Researcher: The target is a CBM2 domain-containing protein from Mycobacteriaceae: MPVAHAAAVTATLSVTSTWQTGFIANFTITNLSSTPLSDWALEFDLPIGESIRHTWSSTITQSGTHYVLTPANWNRIIPAGGSATGGLRGVLSGSYTPPLNCVLNRQYPCT

The starting binder is: QKLSKEEAEQLMAQLLAMAKEMLEEDGMSREEVRRIMEEILKQEKSYLDDDILIYVIERIERFLQQ

Co-folded model of the target and the binder:
């Protein structure tokens, strides 16, 4: 039987508030590895009808429906055992649908 | 780990720009926006020394009272 592995790094991207025209979502990146995690990138897709207008504790870039969050100056390096937090405000033109294909550093699917 | 005052100004600018749009574009009440800002600051407070957190809170409250 293969040995189960605990993820060395975890990421979550979770909605905390919604209203008719928008939403707030928060990310948390936790580094459970023994080395610092630097210059992280959190990627995800949003369906048509959702887009992001603001972020905090991060910077965002967009290509079509694909989004990439990258660090703010203050959370660029996540020490071993540490975490980074932040979030975003999005715009809705319909029902909220959670982000798709969420992955940190093209390696750690969001949980 | 803790933000400098300059970095806290950067975070505050991000939050105030967002608050302005929520008021103007989303038609949200000042009370609704204040609650969202408070929730965000609770999440982000680990970045902030107590005196800087108080400063950020006071700036956001001043903006919302206009």

Modeller: All structures and outcomes here are model predictions, untested by experiment.

Researcher: The first design is Leu15→Glu/Ile36→Leu. Binder Leu15, in helix 1, rests on target Trp56; Ile36, in helix 2, touches target Trp19 and Ile24. Upgrade or downgrade?

Modeller: A large predicted downgrade. Glu15 only grazes Trp56, Leu36 loses Ile24, and binder Asp26 loses its hydrogen bonds. A charge probably suits the tryptophan face poorly, though either replacement could be responsible.

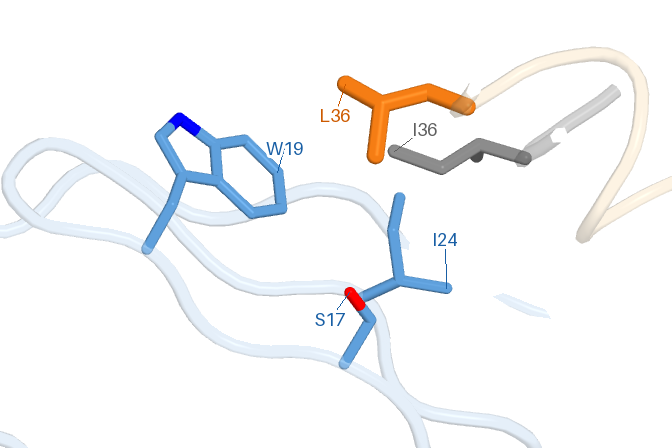
Ile36→Leu beside target Trp19 and Ile24, with the old side chain gray, the new one orange and target residues blue. Throughout, dashed lines are the polar contacts of just the one model drawn; the discussion ignores those that don't recur across predictions.

Researcher: Binder Glu21 forms salt bridges with target Arg53 and Arg89 and touches His54, while Gln43 lies against target Asn26. How would Glu21→Leu/Gln43→Asp fare?

Modeller: Likely worse than the parent, still the starting binder. Asp43 hydrogen-bonds to Asn26, but Leu21 merely leans on Arg53. Leaving the arginines without this acid is a plausible cost.

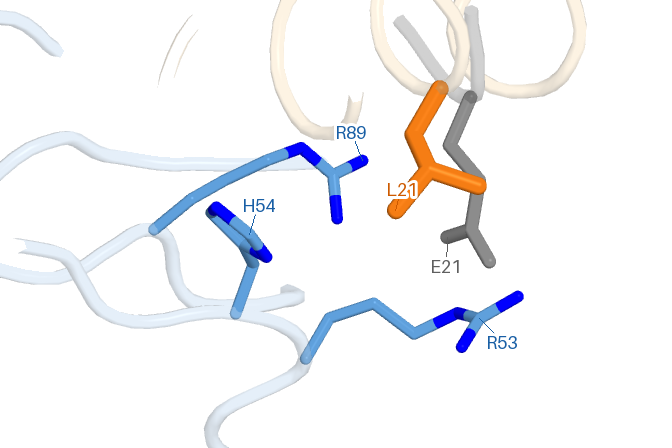
Glu21→Leu with target Arg53, His54 and Arg89.

Researcher: Binder Gln14 touches target Trp56 and hydrogen-bonds to the Ser57 backbone. Binder Glu44 touches target Trp56 and Thr85, bonding to Ser57 and Thr85. Does Gln14→Glu/Glu44→Leu tighten or loosen the grip?

Modeller: It is predicted to loosen it. Glu14 keeps only the backbone bond, Leu44 hardly reaches Trp56, and the binder shifts. Leucine cannot bond to those hydroxyls, which may remove an anchor.

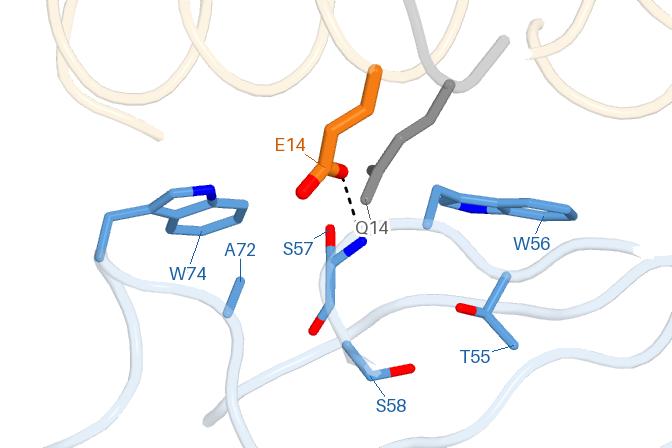
Gln14→Glu near target Trp56, Ser57 and Trp74.

Researcher: Binder Leu11 spans target Trp56 and Trp74, and Ile40 sits on Trp56. Does Leu11→Met/Ile40→Tyr strengthen or weaken the association?

Modeller: It weakens it greatly in the prediction. Met11 touches only Trp74, and binder Gln10 and Gln14 lose target contacts. Tyr40 still meets Trp56, but its bulk may disturb the fit around that ring.

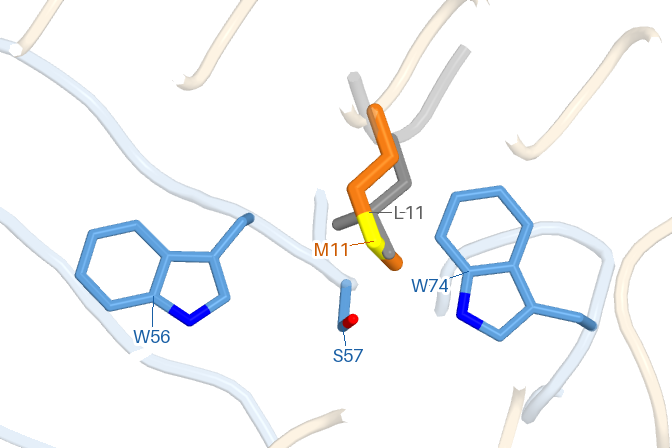
Leu11→Met with target Trp56 and Trp74.

Researcher: What would you anticipate from Ile40→Leu/Gln43→Phe, at the helix 2 positions touching target Trp56 and Asn26, respectively?

Modeller: A predicted decline. Leu40 keeps Trp56, while Phe43 covers target Thr16 and Asn26 and bonds through its backbone to Thr85. These contacts don't explain the decline.

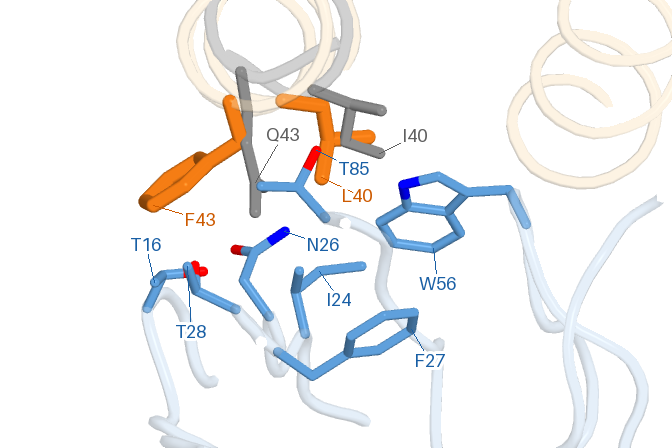
Ile40→Leu/Gln43→Phe near target Thr16, Asn26, Trp56 and Thr85.

Researcher: Binder Leu3, in the opening loop, touches target Trp74, and Leu15 touches Trp56. Is Leu3→Pro/Leu15→Phe stronger or weaker than the parent?

Modeller: Weaker, by prediction. Both keep their tryptophan partners, but despite gains elsewhere, binder Gln14 and Glu44 lose their bonds to target Ser57. The larger phenylalanine may push its neighbours out of position.

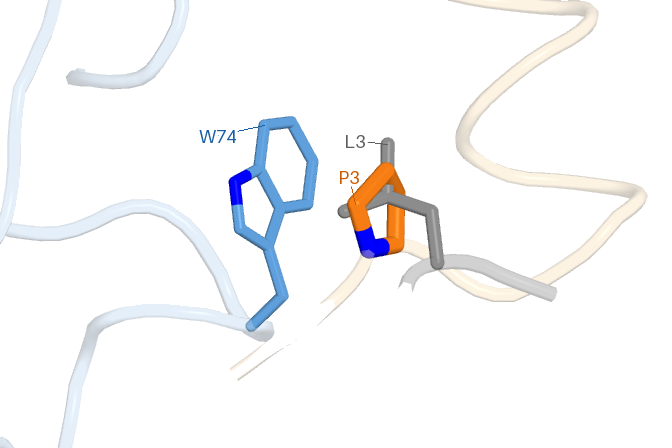
Leu3→Pro beside target Trp74.

Researcher: Binder Asp26 touches target Trp19, hydrogen-bonds to it and Thr21, and pairs with Arg89. Glu44 bonds to target Ser57 and Thr85. Is Asp26→Trp/Glu44→Gln an upgrade or a downgrade?

Modeller: A steep computed downgrade. Trp26 touches only target Val91, and Gln44 only Trp56. Two polar networks disappear together, probably the main cost.

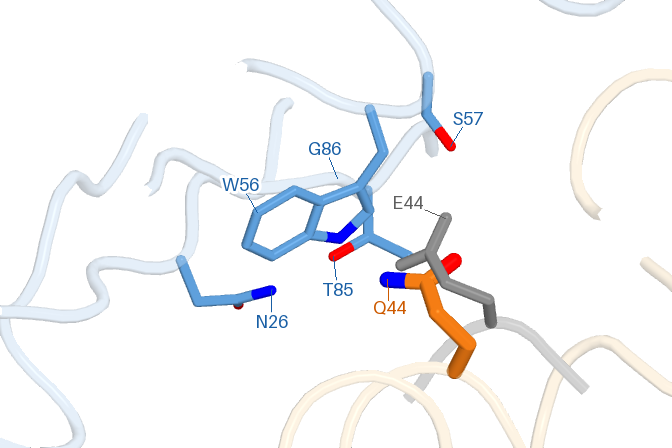
Glu44→Gln near target Trp56, Ser57 and Thr85.

Researcher: How would Gln14→Asp/Glu44→His fare? Both parent residues touch target Trp56 and bond to Ser57.

Modeller: Likely worse than the parent. Asp14 preserves both contacts. His44 bonds to Trp56 and touches target Gly86, but abandons Ser57 and Thr85, and binder Tyr47 loses target Asn75. That suggests histidine cannot fill glutamate's role.

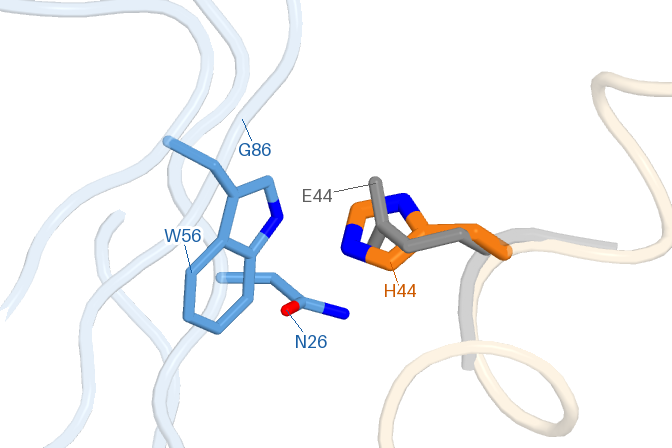
Glu44→His near target Trp56 and Gly86, with the old binder laid onto the new pose.

Researcher: What does Asp26→Ala/Glu44→Lys do to the grip? These binder acids hold target Trp19, Thr21 and Arg89, and Ser57 and Thr85, respectively.

Modeller: The modelled grip weakens. Ala26 makes no lasting contact. Lys44 still bonds to Ser57 and Thr85, but binder Tyr47 loses target Trp74 and Asn75. Keeping those bonds apparently cannot offset the other losses.

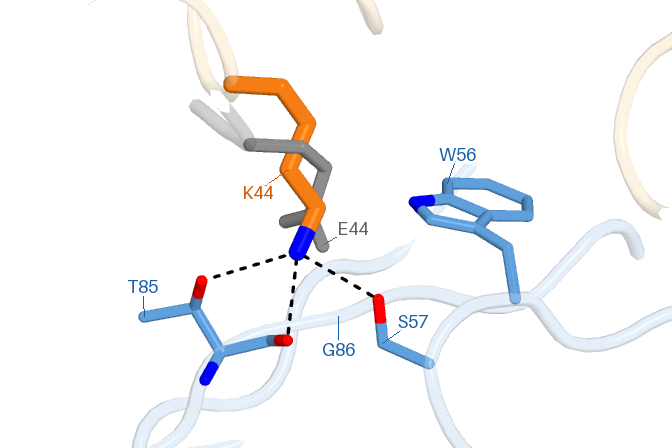
Glu44→Lys with target Ser57 and Thr85.

Researcher: Binder Glu21 pairs with target Arg53 and Arg89, and Gln43 touches Asn26. Does Glu21→Asp/Gln43→His strengthen or weaken the association?

Modeller: It strengthens the predicted association, and this design becomes the parent. Asp21 keeps Arg53 and hydrogen-bonds to target His54, while binder Glu25 picks up Arg89. His43 touches target Asn26 and Thr85 and bonds to Thr28. Retaining the acid while adding a polar ring against these polar strand residues probably helps, though neither replacement is isolated.

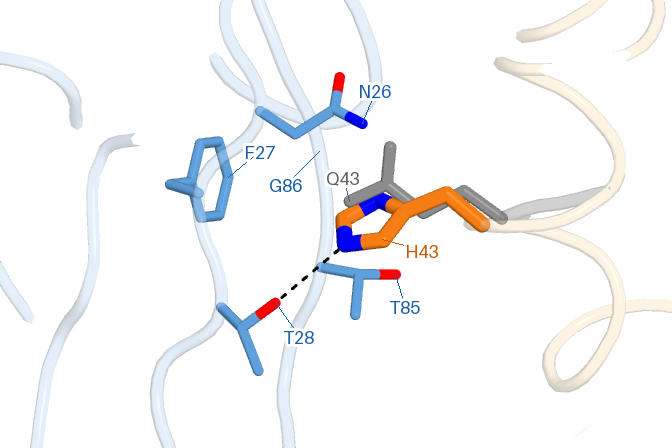
Gln43→His with target Asn26, Thr28 and Thr85.

Researcher: What would you expect from Asp26→Gln/His43→Ser? Binder Asp26 holds target Trp19, Thr21 and Arg89, and His43 reaches Asn26, Thr28 and Thr85.

Modeller: A computed decline. Gln26 touches target Arg53 and bonds to Arg89 but leaves Trp19 and Thr21. Ser43 bonds only to Asn26. Lost charge at one position and lost reach at the other may both matter.

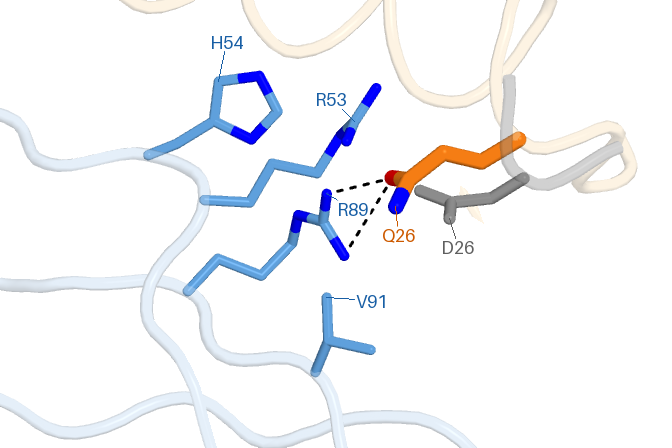
Asp26→Gln near target Arg53 and Arg89, with the old binder laid onto the new pose.

Researcher: Is Gln14→Tyr/Glu44→Leu stronger or weaker? Both parent residues contact target Trp56 and Ser57, and Glu44 also bonds to Thr85 and the Gly86 backbone.

Modeller: Predicted to be weaker. Tyr14 moves to target His54 and Thr55, Leu44 keeps only Trp56, and binder Leu11 loses both its tryptophans. The new aromatic contact seemingly cannot repay those losses.

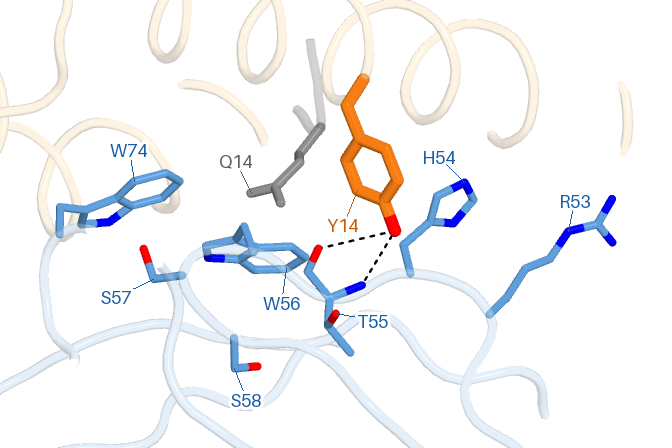
Gln14→Tyr near target His54, Thr55 and Trp56.

Researcher: Binder Leu3 touches target Trp74, and His43 contacts Asn26, Thr28 and Thr85. Is Leu3→Asp/His43→Ser an upgrade or a downgrade?

Modeller: A major predicted downgrade. Asp3 has no stable partner, Ser43 reaches only Asn26, and the binder shifts, with Leu11 leaving Trp74. Stripping nonpolar cover from that tryptophan probably compounds the loss of histidine.

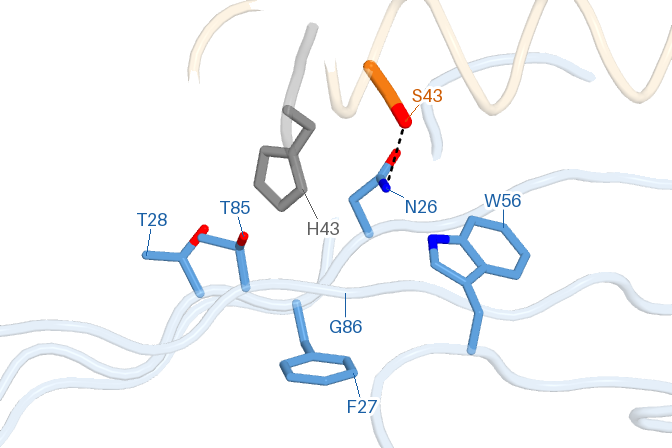
His43→Ser near target Asn26, Thr28 and Thr85.

Researcher: Binder Tyr47 lies against target Trp74, Asn75 and Thr85, bonding to the last two, and Gln14 contacts Trp56 and Ser57. How would Gln14→Glu/Tyr47→Asn fare?

Modeller: Likely below the parent. Glu14 keeps the Ser57 backbone bond and trades Trp56 for Trp74. Asn47 retains just a bond to Thr85, presumably being too small to span tyrosine's patch.

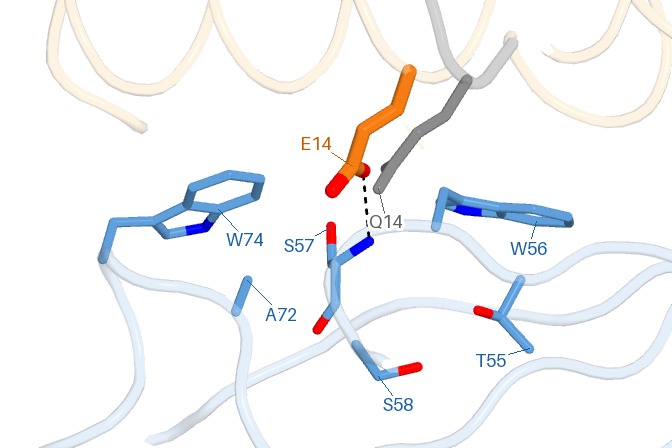
Gln14→Glu with target Trp56, Ser57 and Trp74.

Researcher: In helix 1, binder Met18 touches target His54, Trp56 and Arg89, and Met22 touches Trp19 and Arg89. Does Met18→Val/Met22→Leu tighten or loosen the grip?

Modeller: It is predicted to tighten it, so this design becomes the parent. Both keep their partners. Binder Asp21 regains Arg89 as Glu25 releases it, but loses its His54 bond, and Ile40 gains target Ile24. Branched, less flexible side chains may settle more easily here, though the contacts alone don't establish why.

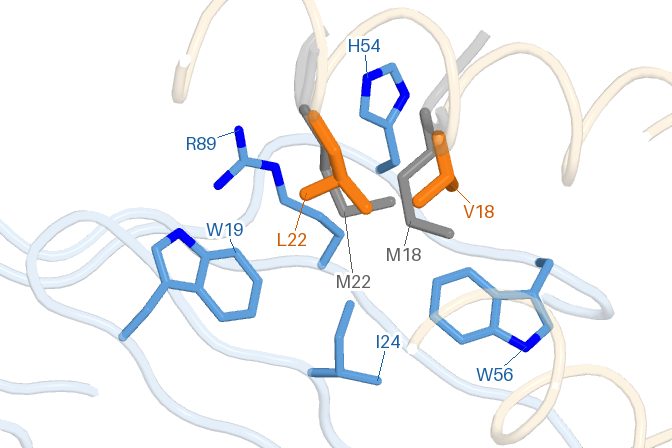
Met18→Val/Met22→Leu against target Trp19, His54, Trp56 and Arg89.

Researcher: Binder His43 bonds to target Thr28 and Thr85, while Tyr47 touches Trp74 and bonds to Asn75 and Thr85. Does His43→Tyr/Tyr47→Phe strengthen or weaken the association?

Modeller: It weakens the modelled association. Tyr43 lies on target Thr16 and Asn26, and Phe47 on Ser83 and Thr85, neither making hydrogen bonds. Ring contact alone seems insufficient on this polar surface.

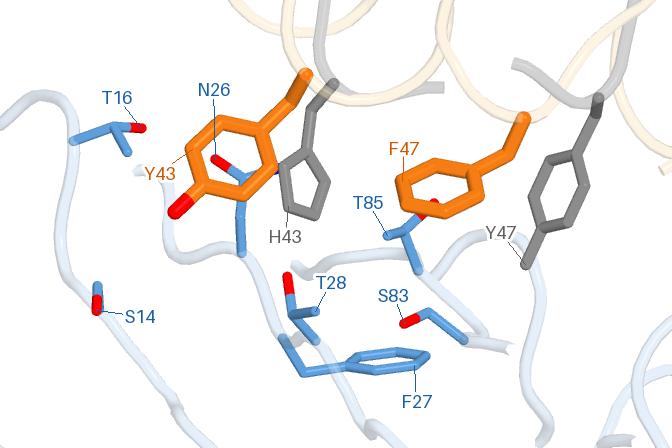
His43→Tyr/Tyr47→Phe near target Thr16, Asn26, Ser83 and Thr85.

Researcher: Which design is best overall, and what does this target want?

Modeller: The best predicted binder carries Met18→Val/Glu21→Asp/Met22→Leu/Gln43→His: QKLSKEEAEQLMAQLLAVAKDLLEEDGMSREEVRRIMEEILKHEKSYLDDDILIYVIERIERFLQQ

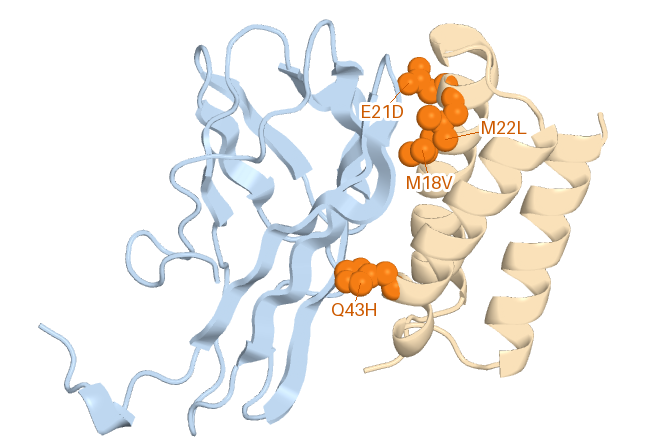
The final complex, with the target pale blue, the binder pale orange and side chains differing from the start as orange spheres.

Modeller: The predictions favor aliphatic cover for three target tryptophans: binder Leu3 and Leu11 on Trp74; Leu11, Leu15, Val18 and Ile40 on Trp56; and Leu22 and Ile36 on Trp19. They favor short acids at binder positions 21 and 26, facing target Arg53 and Arg89, with Asp26 also bonding to Trp19 and Thr21.

The polar patches appear to want specific hydrogen-bond partners: binder Gln14 for the target's Ser57 backbone, His43 for Thr28, Glu44 for Ser57 and Thr85, and Tyr47 for Asn75 and Thr85.

The predictions disfavor acids at binder positions 3 and 15, aromatic bulk at 15 and 40, neutral residues at 21 and 26, and replacing Gln14, Glu44 or Tyr47. Because every design changes two residues, these preferences are inferences from pairs.